# Tuning a minibinder against archaeal translation initiation factor 5A

The target, archaeal translation initiation factor 5A: MAYEPKKIGTIKVGRYIIDPESNEPCRVISIDKSKPGKHGAAKARMMIVGLFDNQKRQLISPVDKRVNVPIIEKNTGQVTNVEANTGFVHVMDNESYETFIVDSPTEENLKSKLNELFAAGKGVEIDYWVVMDRKKINLVREMEY

The starting binder, 73 residues long: EAERLNRMVLSWMGPEFIDEYKKMKRVVQKMRDKVSPEFWRRIQVVGNKILLQKIIKSNRAKGLGPNGKPLNQ

The two are predicted to dock like this:
């Protein structure tokens, strides 16, 4: 199951939702709740940022409405190659040994660390997330024996 | 490099790793015809490195040295 519905009123800052307009998985960075009138349903104004597109968005919704929360699978792998012209990263999963290609990290500190370690010929281990069949590098470490 | 690491894996692993060793080798071998020869050599090295790291951690958790022998002499 790639996601599950939850009431917006139960969502906390730092958690993840799927933006219904863009279908992008996003991290919640702020929540303001208000009740527009004595008889109106409480509403949440949420600032969210896309996990893959890094776009900041606003979602306004009644607190009793449901939103889909993505299931995040957390894995580790080893870098087998970094393509010089594209920056694409080739990875072998630590548990399954299957290989795949992911985009270079957009976070500058991760990108620099990955490229520096790989260029030095060192073992490079990553934490990566699988979210709605898409993969994102979350952490980069030097692998030692 | 890949052959050296493979020998270390075989020498240092306990019997509980035999099935995982066979799985890793099967996956790596299936890649041979799907990728370039240079890339296949890299995958072999990485596969052996992954497994060797797991073996070293397992031996350490048992109070043994990386090679599976007692630390105290």

The binder's second and third helices lie across target strands and loops. Both meet the target's Tyr97, and the third also reaches Gln78, Thr80, Met92, Met143 and Tyr145. Below, residues numbered up to 60 are the binder's, and higher numbers are the target's.

Every structure and outcome here is computed, not measured in an assay. Each step is compared with the best design so far.

## Step 1

Should I expect leucine in place of Ile50, glutamine in place of Leu52 and threonine in place of Ile56 to boost binding?

No, expect a steep decline. Ile50 nestles among the target's Gln78, Met92, Asn94 and Tyr97, while Leu52 and Ile56 cover Tyr145. The variant has no reliable pose. Weakened hydrophobic packing is plausible, but no single replacement can be blamed.

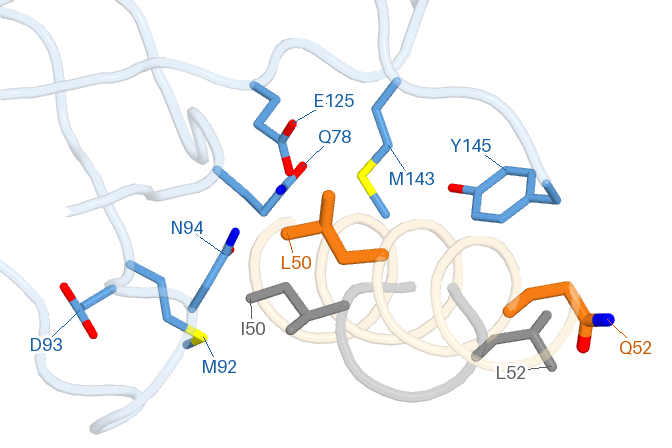
Leu50 and Gln52 overlaid on the earlier pose near Met92 and Tyr145, with old side chains gray, new ones orange and target residues blue. The close-ups each come from a single predicted structure, whose polar contacts are dashed; the text goes by what most predictions agree on, which may be fewer bonds.

## Step 2

Might glutamate in place of Gln53 make this a weaker binder?

Yes, it is predicted to be much weaker. Gln53 rests against the target's Met143, whereas the variant cannot be placed with confidence. The nearby Glu125 may repel the added negative charge.

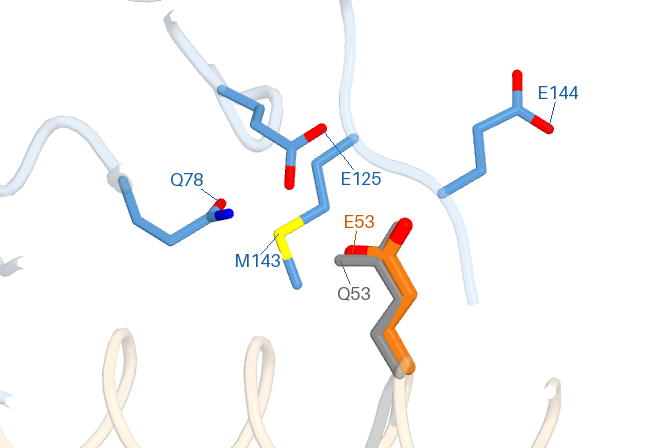
Glu53 overlaid on the earlier pose near Glu125, Met143 and Glu144.

## Step 3

Can I order glutamine in place of Glu20, leucine in place of Ile50 and tyrosine in place of Gln53 without losing binding?

No, predicted binding drops. The original residues supply a hydrogen bond to Tyr97 and packing around Met92 and Met143. With no dependable pose for the variant, the cause stays open.

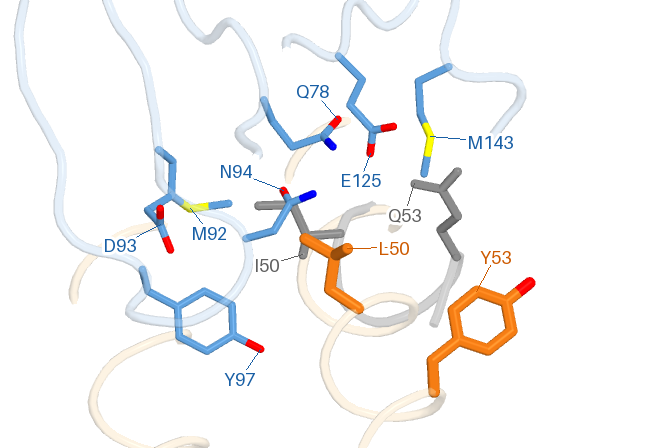
Leu50 and Tyr53 near the target's Met92, Tyr97 and Met143.

## Step 4

Does tyrosine in place of Val28 help the binder stick?

No, modelled binding is far worse. Val28 only grazes the target's Met92, and the variant finds no convincing pose. The large ring may not fit without displacing the binder.

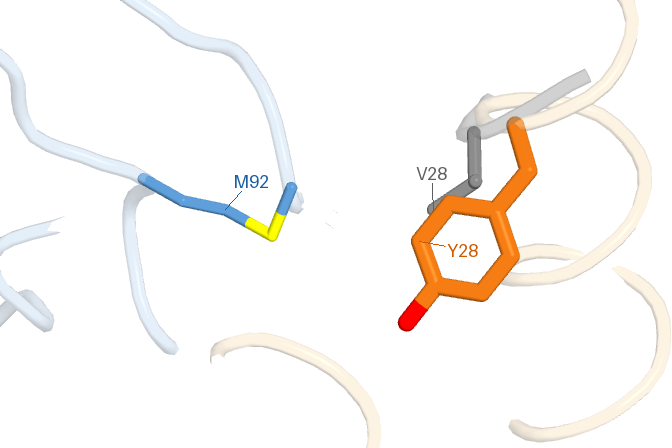
Tyr28 overlaid on the earlier pose beside Met92.

## Step 5

Does glutamate in place of Val27 render the binder less effective?

No, it is predicted to be far more effective, and Glu27 is carried forward. Like valine, it leans on the target's Tyr97. Elsewhere, Lys54 gains a salt bridge to Glu95, while Ile43 loosens from Met92 and Ile56 from Tyr145. The bridge may help, but these contacts hardly explain so large a gain.

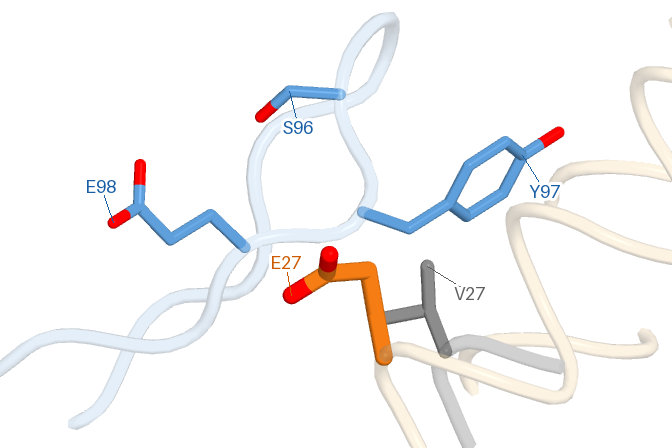
Glu27 beside the target's Ser96, Tyr97 and Glu98.

## Step 6

What's the verdict on tyrosine in place of Val28, serine in place of Phe39 and phenylalanine in place of Leu51?

Unfavorable: weaker predicted binding. Tyr28 packs against Met92, but Ser39 gives up phenylalanine's hold on Asn81 and His90. Phe51, like leucine, only brushes Tyr97. The binder shifts, pulling Val46 off Thr80 and Met92 and bringing Glu20 near the like-charged Glu95.

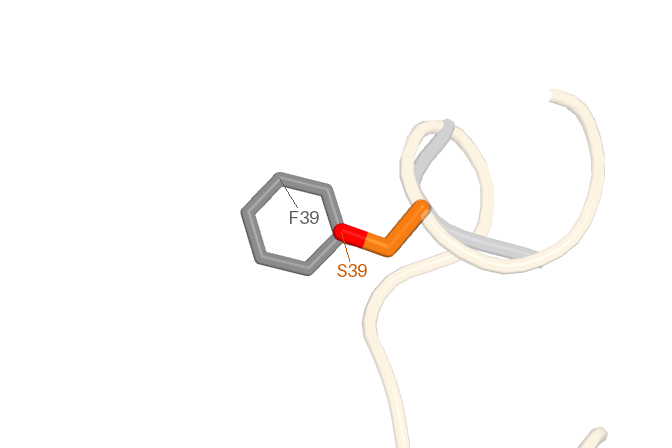
Ser39 with the old binder overlaid on the new pose, and no target residue close enough to draw.

## Step 7

Should I expect aspartate in place of Leu51 to boost binding?

No, expect a sharp decline. Leu51 scarcely meets the target's Tyr97, so lost contact does little to explain why the variant lacks a trustworthy pose. Aspartate, charged and a poor helix former, may unsettle the binder itself.

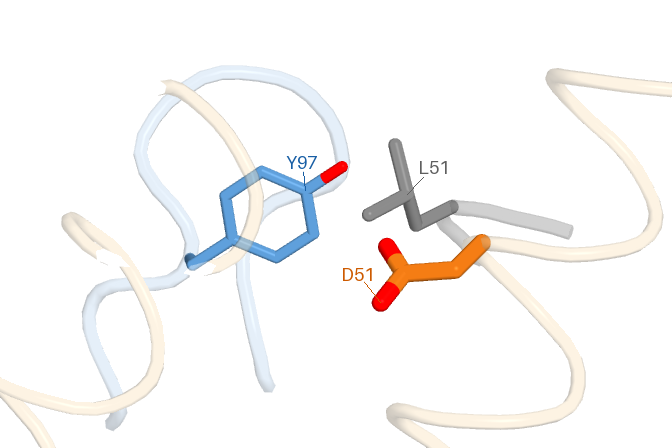
Asp51 overlaid on the earlier pose near Tyr97.

## Step 8

Do alanine in place of Gly47, leucine in place of Asn48 and lysine in place of Gln53 weaken the binder?

Not weaker; stronger, in the predictions, and all three are kept. Alanine's methyl group reaches Met92, which glycine hardly touched. Lys53 retains glutamine's contact with Met143 and adds a salt bridge to Glu125, a hydrogen bond to the Glu144 backbone, and packing on Glu144 and Tyr145. Position 48 stays clear of the target, and Lys54 loses its hydrogen bond to Tyr97. A positive charge seems to suit this acidic spot, though its share of the gain is not isolated.

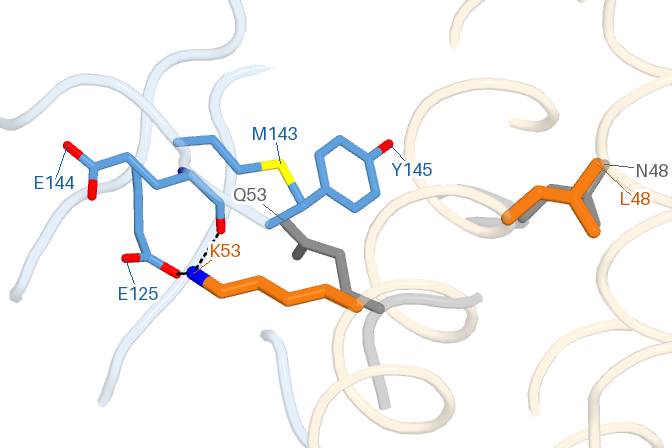
Lys53 and Leu48, shown with the target's Glu125, Met143, Glu144 and Tyr145.

## Step 9

Can I safely order tyrosine in place of Val46, threonine in place of Ile50 and isoleucine in place of Lys53?

No, computed binding falls steeply. Tyr46 keeps Thr80 but loses Gln78, and the smaller Thr50 lets go of Gln78 and Met92. Ile53 can form neither lysine's salt bridge nor its hydrogen bond. Any of these losses could contribute.

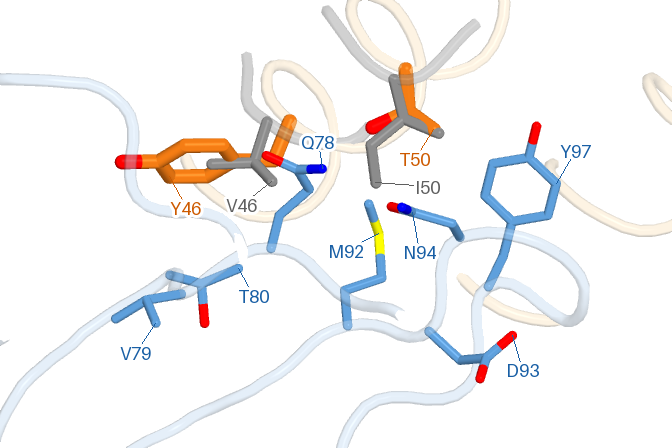
Thr50 and Tyr46 near the target's Gln78, Thr80, Met92 and Tyr97.

## Step 10

Does glutamate in place of Met31 make the binder stick better?

No, predicted binding stays roughly where it was, and the replacement is not kept. Methionine just skims the target's Thr99, while glutamate packs against it and forms a hydrogen bond. The cost of shedding water from the carboxylate may offset that bond.

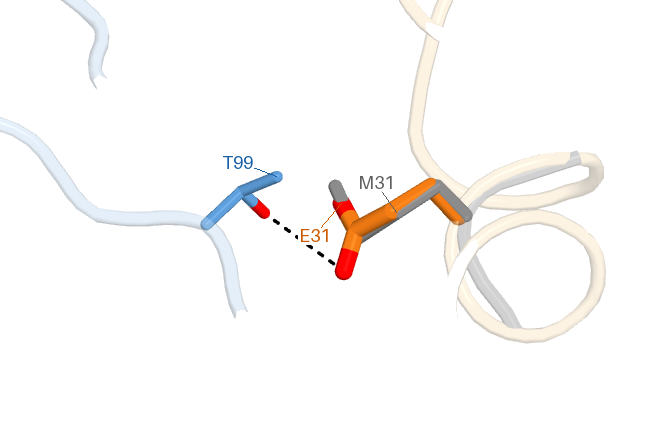
Glu31 beside the target's Thr99.

## Step 11

Do methionine in place of Glu20, tyrosine in place of Ile43 and phenylalanine in place of Leu52 make the binder less effective?

Yes, far less effective in the model. Met20 still touches Tyr97 but loses the hydrogen bond. Tyr43 trades a faint contact with Met92 for packing on Thr80, and Phe52 leaves Tyr145. Phe39 also slips off His90, and Lys53 loses its links to the Glu144 backbone and Tyr145, suggesting that the third helix sits less snugly.

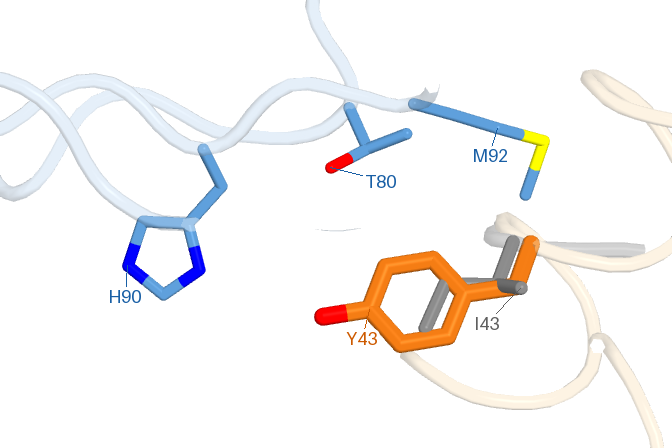
Tyr43 near the target's Thr80, His90 and Met92.

## Step 12

What's the verdict on tyrosine in place of Met31, leucine in place of Phe39 and leucine in place of Lys49?

Indifferent: no real predicted change, so none is kept. Tyr31 packs on Thr99 and hydrogen-bonds to its backbone. Leu39 retains Asn81 but loses Thr80 and His90, Leu49 retains Tyr145 but loses Met143, and Lys53 drops its salt bridge and backbone bond. The gain may balance the losses, though the contacts alone suggest a decline.

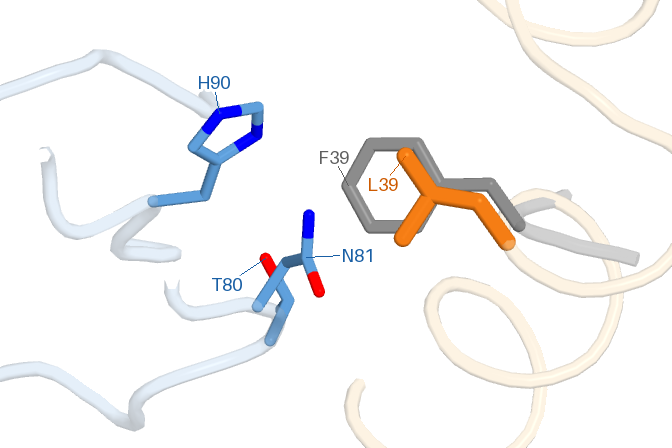
Leu39 near the target's Thr80, Asn81 and His90.

## Step 13

Should I expect aspartate in place of Glu20, leucine in place of Glu27 and glutamate in place of Met31 to boost binding?

Yes, a boost is predicted, and all three are carried forward. Asp20 preserves the hydrogen bond to Tyr97. Leu27 packs on Tyr97 and Glu98, removing a negative charge from beside the latter. Glu31 bonds to Thr99, and Lys54 swaps its Glu95 salt bridge for a hydrogen bond to Tyr97. Since Glu31 alone made no difference, relief of repulsion is a plausible but unproven explanation.

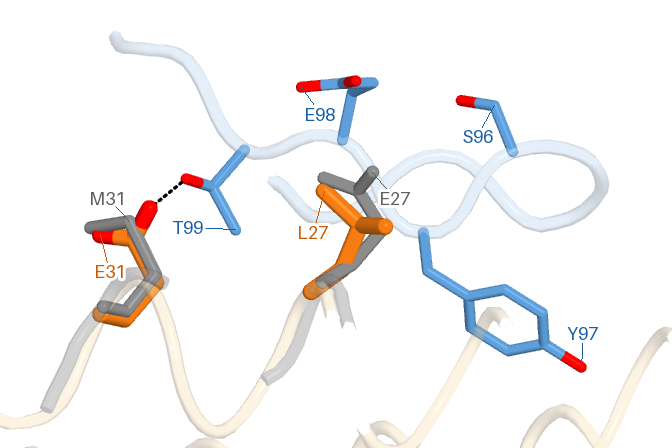
Leu27 and Glu31 along the target's Tyr97, Glu98 and Thr99.

## Step 14

Might phenylalanine in place of Lys53 make this a weaker binder?

Yes, weaker binding is predicted. The ring keeps only Met143, forfeiting the Glu125 salt bridge, the Glu144 backbone bond and the Tyr145 contact. Ile56 and Arg60 also release Tyr145. This lone replacement suggests that the spot rewards lysine's charged tip over hydrophobic bulk.

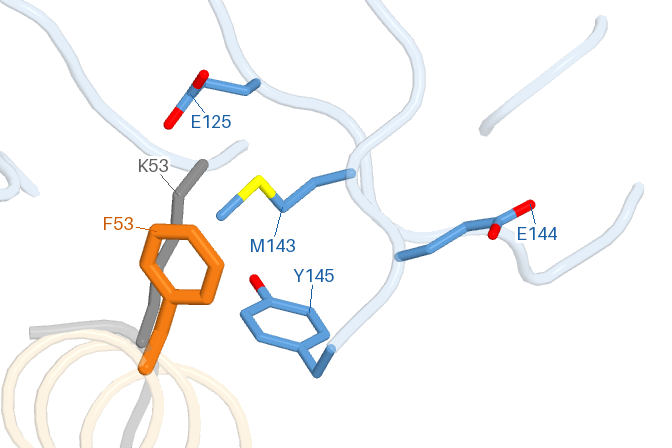
Phe53 near the target's Glu125, Met143, Glu144 and Tyr145.

## Step 15

Can I order isoleucine in place of Val46 without losing binding?

No, modelled binding drops. Both side chains pack on Gln78 and Thr80, but Lys49 now loses Met143, and Arg60 loses its bond to the Tyr145 backbone. The extra carbon may nudge the helix outward.

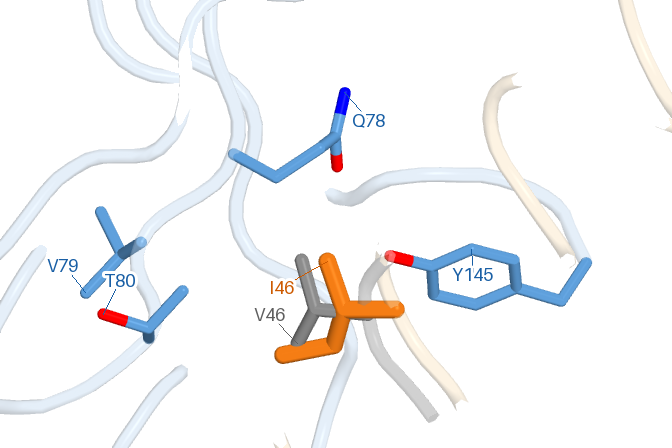
Ile46 near the target's Gln78, Thr80 and Tyr145.

## Step 16

Do methionine in place of Leu27, glutamine in place of Glu31 and valine in place of Ala47 help the binder stick?

No, predicted binding is much worse. Met27 keeps leucine's partners, but Gln31 loses the Thr99 hydrogen bond and Val47 meets Tyr97 instead of Met92. The pose moves, breaking the bonds from Lys23 and Arg42 to the target's backbone, although Lys54 regains its salt bridge. Crowding by valine is one possible cause.

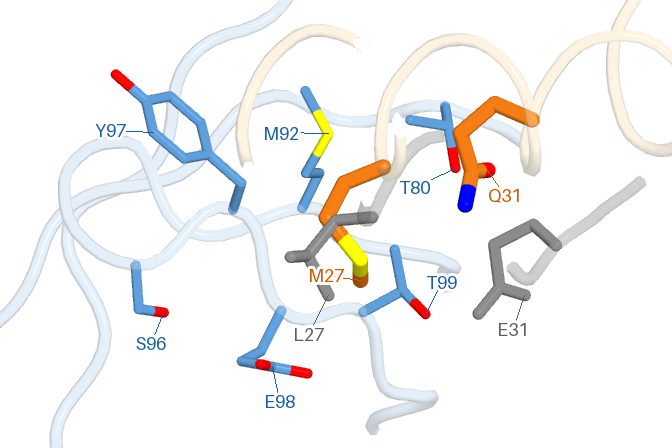
Met27 and Gln31 near the target's Thr80, Tyr97, Glu98 and Thr99.

## Step 17

Do arginine in place of Lys23, phenylalanine in place of Arg42 and tyrosine in place of Ile50 render the binder less effective?

Yes, it is expected to be far less effective. Lys23 and Arg42 hydrogen-bond to the backbones of Glu95 and Thr80, and Ile50 sits amid the central site. The variant yields no credible pose. Phenylalanine cannot replace arginine's bond, and tyrosine may be too large, but their effects cannot be separated.

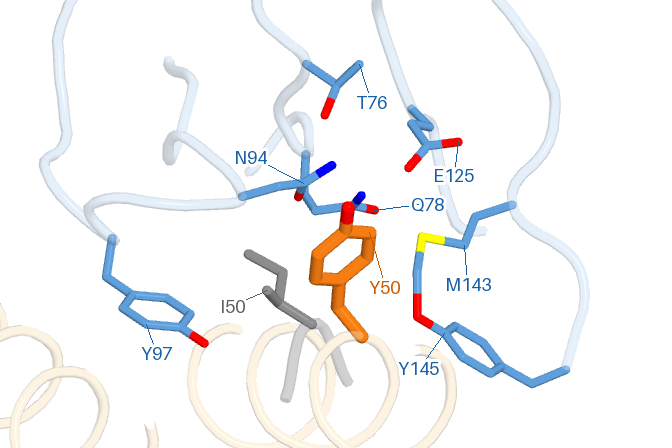
Tyr50 near the target's Gln78, Asn94 and Tyr97.

## What the target wants

The best design comes from step 13: EAERLNRMVLSWMGPEFIDDYKKMKRLVQKERDKVSPEFWRRIQVVALKILLKKIIKSNRAKGLGPNGKPLNQ

It differs from the start by Asp20, Leu27, Glu31, Ala47, Leu48 and Lys53, and is predicted to bind far better, with a confidently modelled interface.

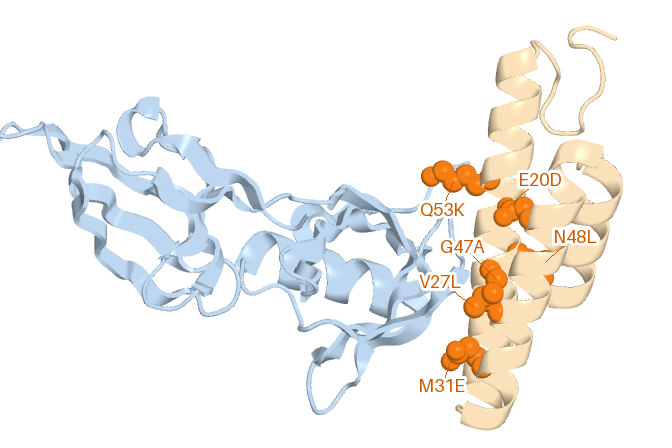
The final complex, with the target pale blue, the binder pale orange and the changed side chains as orange spheres.

The predictions favor surrounding the target's Tyr97 with packing from Met24, Leu27 and Ile50 and hydrogen bonds from an acid at 20 and Lys54. They favor compact nonpolar side chains at the center: Val46 on Gln78 and Thr80, and Ala47 and Ile50 on Met92. At one end, Lys53 pairs with Glu125 while Leu52 and Ile56 cover Tyr145. At the other, Phe39 rests on Asn81 and His90, and position 31 tolerates several side chains. Lys23, Arg42 and Arg60 bond to the target's backbone.

The predictions argue against an acidic or hydrophobic residue at 53, aspartate at 51, tyrosine at 28 and anything larger than valine at 46. Every variant that replaces Ile50 or Leu52 also fares worse, though always alongside other replacements.